# Fitting a nanobody to a Clostridial DUF2007 protein

A tyrosine juts from a helix of our target, a DUF2007 domain-containing protein from Clostridia, with a leucine beside it and a strand nearby. A nanobody sits against this surface, and we change it by single mutations. All structures and binding outcomes here come from a model, not from measurement.

Target sequence: MFKLWNHSAGNKKKLVYTATGNGQYLKIIGILAERGIPYTTRNNSVLRSSGFLQDQFIQYEIYVDEKDAKRAKSAIFSSI

Starting nanobody: QVQLVESGGGLVQAGGSLRLSCAVSGRTSSISVLGWFRQAPGKEREFVAGIFVRDGSSYVADSAKGRFTISRDNAKNSVYLQMDSLKPEDTALYYCAAITEIYDSDTGELPATTYWGQGTQVTVSS

Co-folded model of the target and the binder:
Amino acid sequence: MFKLWNHSAGNKKKLVYTATGNGQYLKIIGILAERGIPYTTRNNSVLRSSGFLQDQFIQYEIYVDEKDAKRAKSAIFSSI
Amino acid sequence: QVQLVESGGGLVQAGGSLRLSCAVSGRTSSISVLGWFRQAPGKEREFVAGIFVRDGSSYVADSAKGRFTISRDNAKNSVYLQMDSLKPEDTALYYCAAITEIYDSDTGELPATTYWGQGTQVTVSS
């Protein structure tokens, strides 16, 4: 079924995965792309304590439309 | 919009090698990831490898790890898939893909769009 216009106003996005580092992010967005699942990402720098030290790393929060969330989560977790 | 043209497919004996190339043109400044996917007859499309344009970090799927290498030419907007130790199960139509991410300062999000090439056939004979 083809959509001839975009009418996604009001769609709620769901967080489906939080990836740490570029390798994990690439894996997850590749899985979404292979299934044709649209997504959007929020990038964070995250401070993390490890004993007496703090680390900083890139965290990617990956969101999809609510209608896609179940199939996105299923695809992601069957591939991890 | 982004255009992708694959080349380098063909028929090769098991154990052999091929190098796939993908020429990327159009609105390339927003491309964050370049990648390779494949689809064998009767199977779903499978992610094979991806590379970040920004820093060259890469991922290769477990089915191809140690045999395939993704790389790109920083100057030419091209991405490559070096395929070594090829097996009959690697037979598929191989697609180049570009993922664009455009920061939306109003929402703080990076919505993504995937563009696909037409594919190049790889056939690995026994």
């Amino acid at each position: 079924m083809f959509k001839l216009w975009n009418h996604s106003a009001g769609n709620k996005k769901k967080l489906v995965y939080t990836a740490t580092g570029n390798g994990q992010y690439l894996k997850i967005i590749g899985i979404l792309a292979e299934r044709g699942i649209p997504y959007t990402t929020r990038n964070n720098s995250v401070l993390r304590s490890s004993g007496f030290l703090q680390d900083q790393f890139i965290q990617y929060e990956i969101y999809v439309d609510e209608k896609d969330a179940k199939r996105a989560k299923s695809a992601i977790f069957s591939s991890i | 919009q982004v255009q992708l043209v694959e080349s380098g497919g063909g028929l090769v004996q098991a154990g052999g090698s091929l190098r796939l190339s993908c020429a990327v043109s159009g609105r390339t400044s927003s491309i964050s990831v370049l990648g390779w996917f494949r689809q064998a007859p009767g199977k779903e499309r499978e992610f094979v490898a991806g590379i970040f344009v920004r820093d060259g970090s890469s991922y290769v799927a477990d089915s191809a790890k140690g045999r395939f290498t993704i790389s790109r030419d920083n100057a030419k907007n091209s991405v490559y898939l070096q395929m070594d130790s090829l097996k009959p199960e690697d037979t598929a139509l191989y697609y180049c893909a570009a993922i664009t991410e455009i920061y939306d300062s109003d929402t703080g999000e990076l919505p993504a769009t995937t563009y696909w090439g037409q594919g190049t056939q790889v056939t690995v004979s026994s």

Residues are numbered sequentially along each chain, without an antibody numbering scheme. Each step is compared with the baseline, the best design so far.

## Step 1: Ala112Thr

The Ala112Thr change seems to hurt predicted binding badly. In CDR3, Ala112 rests against target Tyr39, and their backbones share a hydrogen bond. Threonine still touches Tyr39 and bonds to its backbone, but the backbone-to-backbone pairing is gone. Its branched side chain may disturb that close approach.

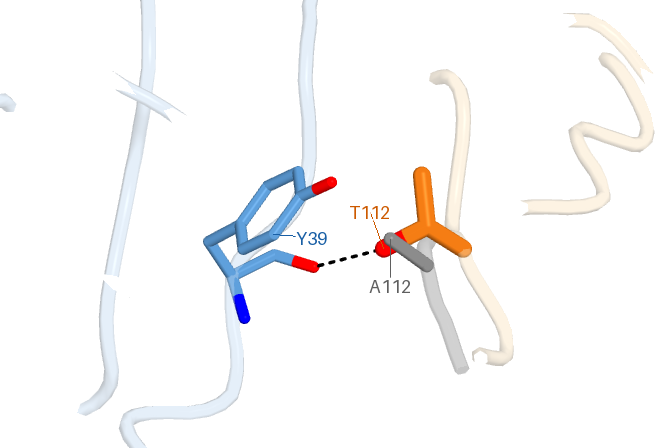
Ala112Thr beside target Tyr39, with the old side chain gray, the new one orange and target residues blue. These views use one predicted model apiece and draw its polar contacts as dashes; only those that persist from model to model count as bonds in the text.

## Step 2: Ala112Pro

The model's verdict on Ala112Pro is strongly detrimental, and it finds no reliable pose. Proline restricts the backbone and lacks an amide hydrogen, either of which could spoil the pairing with target Tyr39.

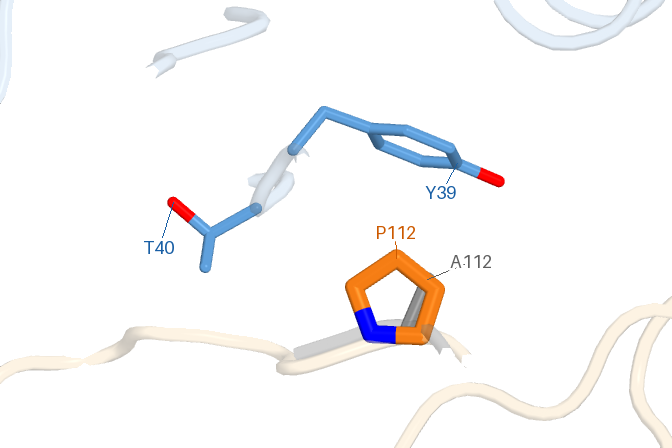
Ala112Pro with target Tyr39 and Thr40.

## Step 3: Glu101Asp

Taken on its own, Glu101Asp appears to weigh heavily against predicted binding. Glu101, in CDR3, hydrogen-bonds to target Tyr25. Aspartate keeps the charge with less reach and might fall short, but the variant's placement is too uncertain to tell.

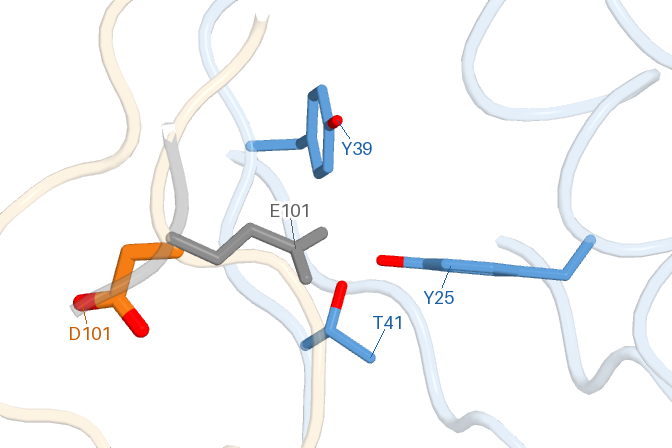
Glu101Asp laid onto the earlier design's pose, with target Tyr25, Tyr39 and Thr41.

## Step 4: Ile99Tyr

With Ile99Tyr, the modelled interaction is severely undermined. Ile99 of CDR3 makes a hydrophobic contact with Ile29 on the target helix. A long ring with a polar tip may not fit there, though no trustworthy pose emerges to confirm this.

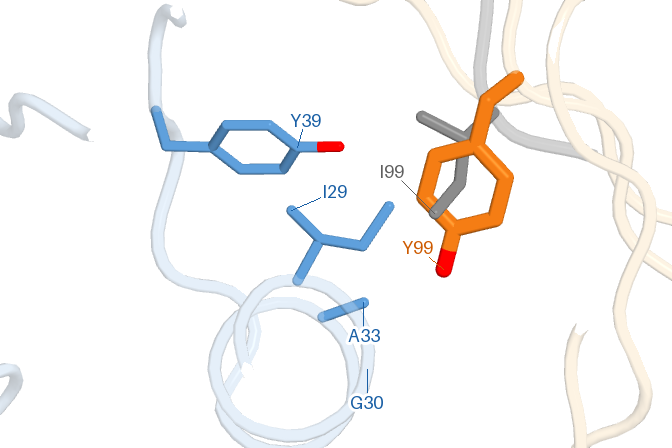
Ile99Tyr with target Ile29, Gly30, Ala33 and Tyr39.

## Step 5: Ala112Tyr

For the binder carrying Ala112Tyr, predicted association falls far below the baseline. The model cannot settle on a binding mode. Replacing a methyl group with a ring plausibly holds CDR3 too far from the backbone of target Tyr39.

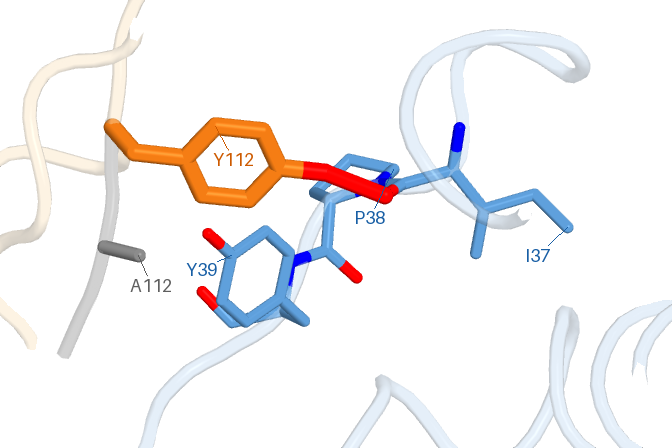
Ala112Tyr with target Ile37, Pro38 and Tyr39.

## Step 6: Phe52Trp

Phe52Trp seems to hurt computed binding. This CDR2 position lies against target Asn22, Tyr25 and Leu26, and tryptophan touches them all too. Elsewhere, the binder's Asp55 comes close to the target's own Asp55, and binder Trp116 leaves target Ala33. The larger ring may shift the loop into an unfavorable meeting of negative charges.

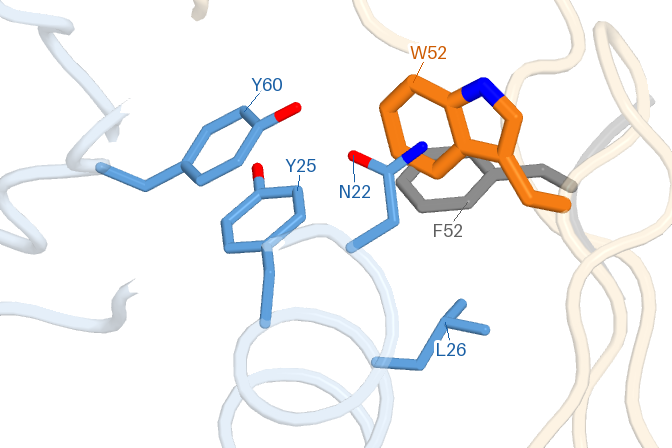
Phe52Trp with target Asn22, Tyr25, Leu26 and Tyr60.

## Step 7: Tyr59Glu

Tyr59Glu comes out as highly detrimental in the prediction, with no dependable pose. Tyr59 in CDR2 covers target Leu26 and Lys27. Glutamate might look like a partner for the lysine, but it probably cannot replace the ring's broad nonpolar surface.

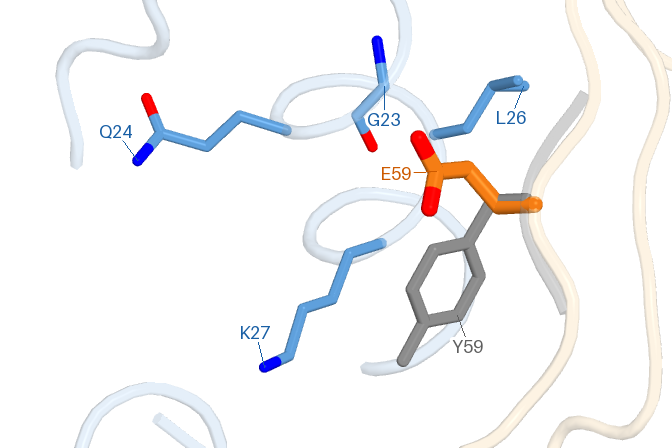
Tyr59Glu laid onto the earlier design's pose, with target Gly23, Gln24, Leu26 and Lys27.

## Step 8: Ala112Phe

By itself, Ala112Phe appears to strongly disfavor modelled binding. Again the binder cannot be placed with confidence. Phenylalanine lacks tyrosine's hydroxyl, so bulk is a likelier problem than polarity next to target Tyr39.

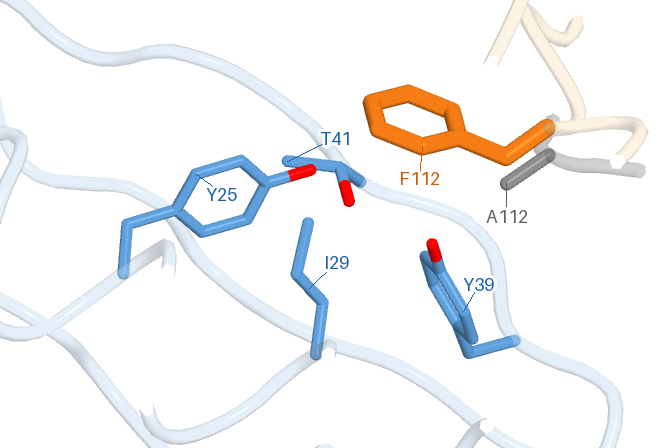
Ala112Phe with target Tyr25, Ile29, Tyr39 and Thr41.

## Step 9: Gly108Ile

Gly108Ile undermines the predicted interaction. Gly108 in CDR3 only grazes target Thr41 and Arg42, and isoleucine finds no lasting contact. Binder Leu110 loses its backbone bond with target Thr41, binder Trp116 leaves target Ala33, and the Asp55 residues of both chains approach again. Glycine's flexibility may let the loop lie along the target strand.

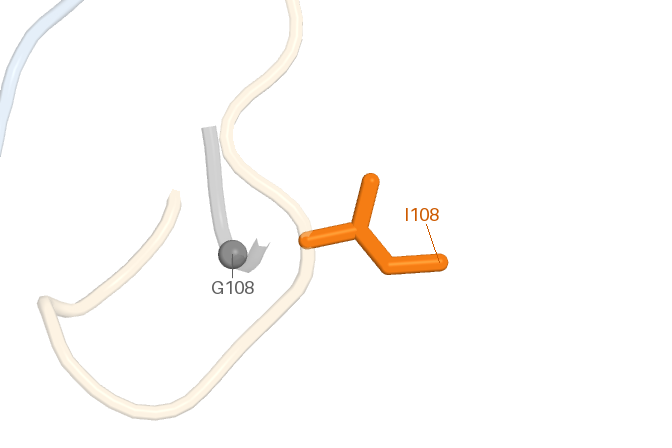
Gly108Ile, with no target residue close enough to be drawn.

## Step 10: Ala112Leu

With Ala112Leu, association is predicted to be much poorer than the baseline's, and the pose is unresolved. Even a flexible, nonaromatic side chain fares badly where alanine meets target Tyr39, suggesting there is little room to spare.

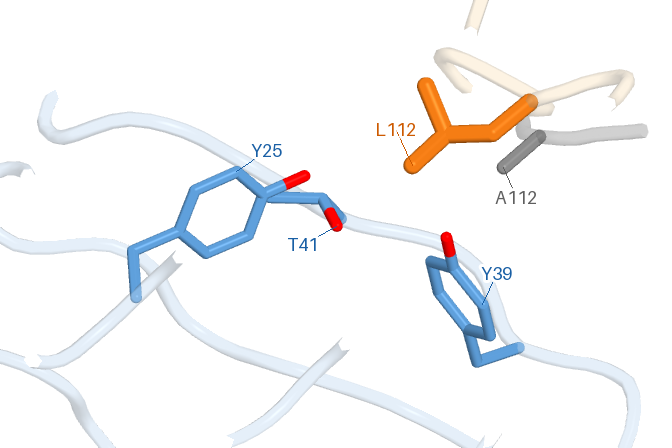
Ala112Leu with target Tyr25, Tyr39 and Thr41.

## Step 11: Phe52Met

The Phe52Met change seems to help predicted binding, and it becomes the new baseline. Methionine keeps phenylalanine's contacts with target Asn22, Tyr25 and Leu26, so the contacts alone don't explain the gain. A slim, flexible chain may follow the helix better than either ring. Binder Trp116 leaves target Ala33 here too, so that contact looks dispensable.

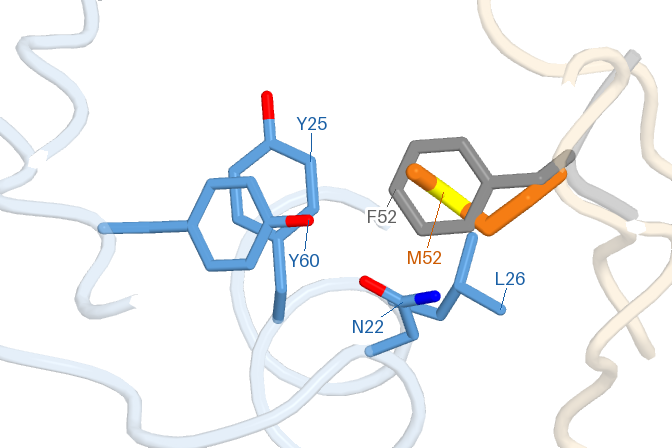
Phe52Met with target Asn22, Tyr25, Leu26 and Tyr60.

## Step 12: Ser57Trp

The computed verdict on Ser57Trp is sharply negative. Ser57 in CDR2 both touches and hydrogen-bonds to target Asn22. Tryptophan keeps the touch but loses the bond, and new contacts elsewhere, with target Glu34 and Thr40, don't compensate. The asparagine seems to prefer a small polar partner.

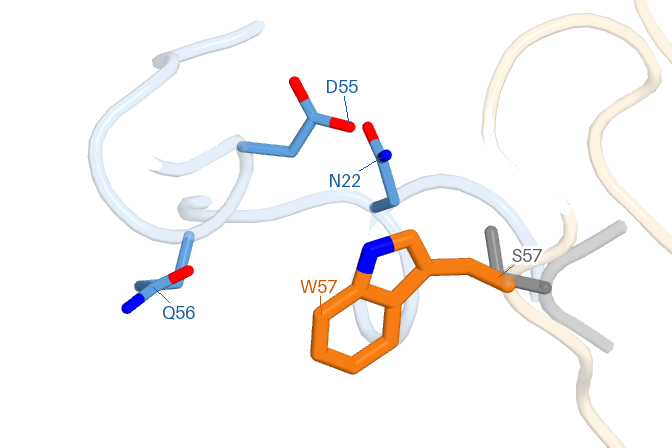
Ser57Trp with target Asn22, Asp55 and Gln56.

## Step 13: Glu101Gly

Taken alone, Glu101Gly appears to disfavor predicted binding. The hydrogen bond to target Tyr25 vanishes. Binder Ile102 now meets target Tyr25 and Thr41, while binder Leu110 loses its hold on target Thr40 and Thr41. Removing the side chain apparently lets CDR3 rearrange.

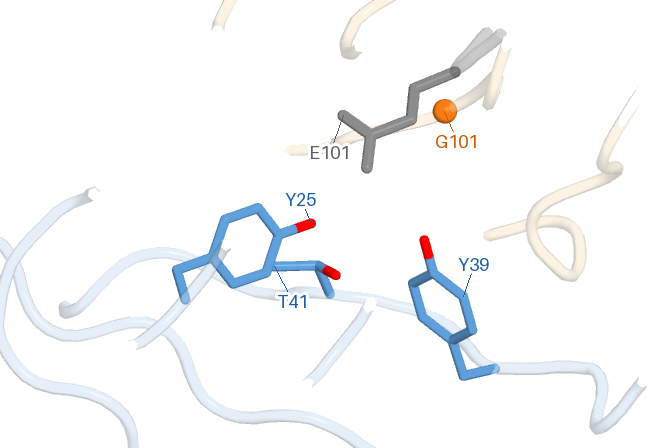
Glu101Gly with target Tyr25, Tyr39 and Thr41.

## Step 14: Glu101Trp

Glu101Trp greatly weakens the modelled interaction. Tryptophan leans on target Tyr25 instead of hydrogen-bonding to it, and binder Leu110 loses its bond to target Thr40. As with glycine, the effect spreads along the loop, and bulk may make it worse.

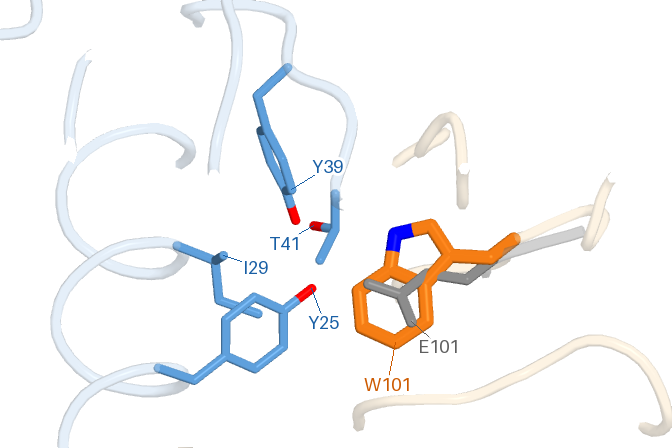
Glu101Trp with target Tyr25, Ile29, Tyr39 and Thr41.

## Step 15: Gly50Leu

For the binder carrying Gly50Leu, predicted association is favored over the baseline, so it is carried forward with Phe52Met. Gly50 in CDR2 hardly reaches target Leu26, whereas leucine sits against it, probably filling a hydrophobic gap. In the binder's framework, Phe47 gains contact with target Ile31, while Phe37 gives up target Gly30.

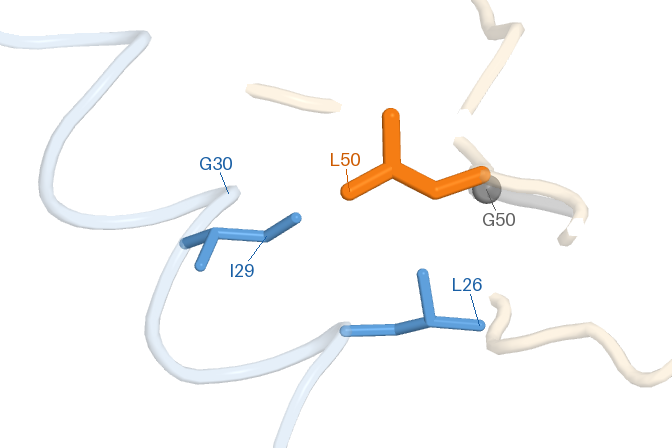
Gly50Leu with target Leu26, Ile29 and Gly30.

## Step 16: Thr107Arg

Thr107Arg seems to do little to predicted binding and is not kept. Thr107 in CDR3 brushes target Arg42, and arginine brushes target Asn11 instead. Neither side chain appears to contribute much at this edge of the interface.

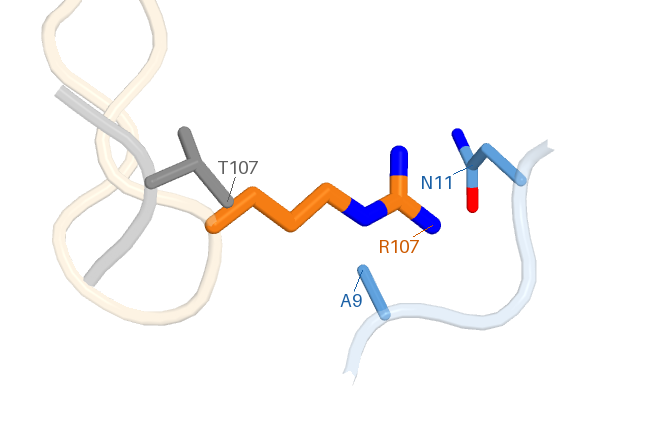
Thr107Arg near target Ala9 and Asn11, with the old binder laid onto the new pose.

## Step 17: Glu101Asp on the current baseline

This time the model finds Glu101Asp inconsequential, and the baseline keeps its glutamate. Aspartate only skims target Tyr25, without the hydrogen bond. The same mutation was very costly in step 3, so Gly50Leu/Phe52Met may have made the interface less dependent on that bond.

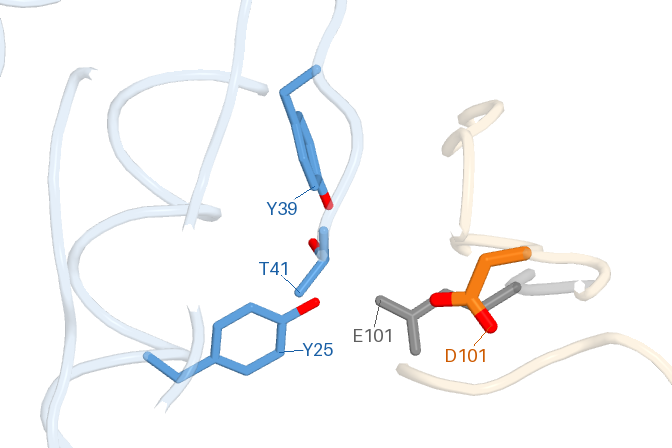
Glu101Asp with target Tyr25, Tyr39 and Thr41.

## Step 18: Tyr59Phe

On its own, Tyr59Phe appears neutral for predicted binding, and tyrosine stays. Both rings cover target Gly23, Leu26 and Lys27. Together with the glutamate result, this suggests that the ring matters and the hydroxyl adds little.

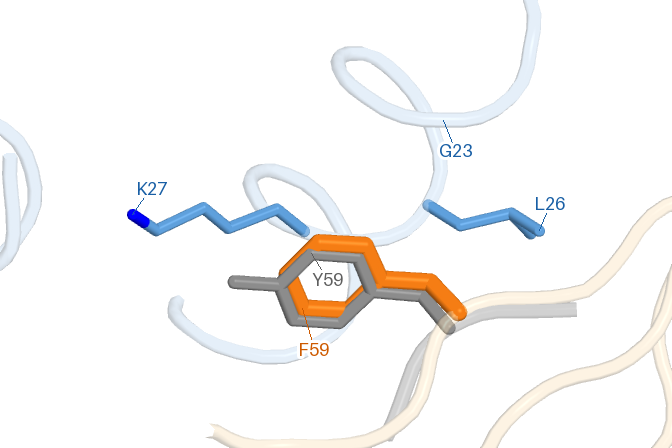
Tyr59Phe with target Gly23, Leu26 and Lys27.

## Step 19: Pro111Val

Pro111Val reinforces the modelled interaction and joins the baseline. Pro111 in CDR3 makes only glancing contact with target Tyr39 and Thr40, while valine nestles against Thr40. Valine also favors an extended backbone, which may suit its place between binder Leu110 and Ala112, both paired with the target's backbone.

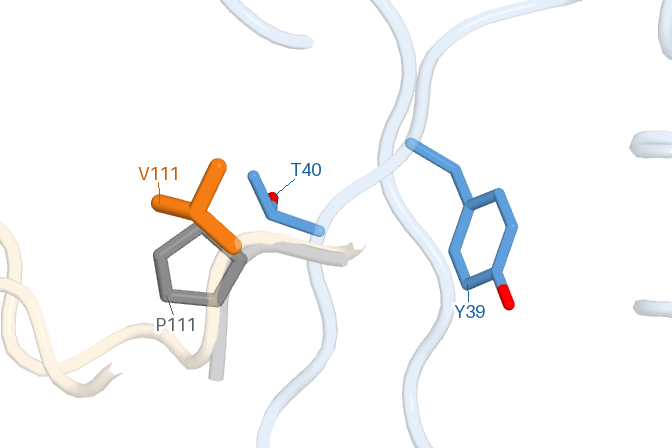
Pro111Val with target Tyr39 and Thr40.

## The resulting design

The best design is Gly50Leu/Phe52Met/Pro111Val. It is predicted to bind far better than the starting nanobody, with a confidently modelled interface.

Final sequence: QVQLVESGGGLVQAGGSLRLSCAVSGRTSSISVLGWFRQAPGKEREFVALIMVRDGSSYVADSAKGRFTISRDNAKNSVYLQMDSLKPEDTALYYCAAITEIYDSDTGELVATTYWGQGTQVTVSS

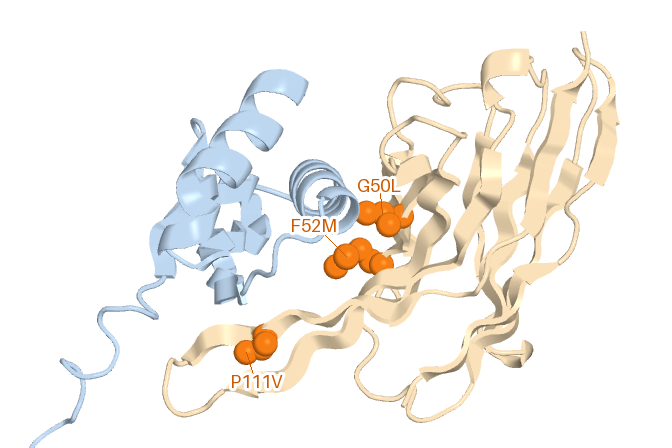
The whole final complex, with the target pale blue, the binder pale orange and side chains that differ from the start as orange spheres.

## What this target wants

On the helix, the predictions favor close hydrophobic cover around target Leu26: leucine at binder position 50, flexible methionine at 52 and an aromatic ring at 59. Binder Val33 and framework Phe37 and Phe47 extend that cover, although they were never varied.

The polar residues nearby suit hydrogen-bonding partners. Target Asn22 is met by binder Asp55 and Ser57, and target Tyr25 by binder Glu101, with aspartate tolerated only in the improved background.

From target Tyr39 to Thr41, the predictions favor backbone pairing with CDR3 at Leu110 and Ala112. That goes with alanine at 112, valine at 111 and glycine at 108, while position 107 looks more permissive.

They disfavor every replacement tried at binder position 112, tryptophan at 52, 57 or 101, glycine at 101, tyrosine at 99, glutamate at 59 and isoleucine at 108. The predicted gains come from moderately sized hydrophobic side chains that leave the existing hydrogen bonds in place.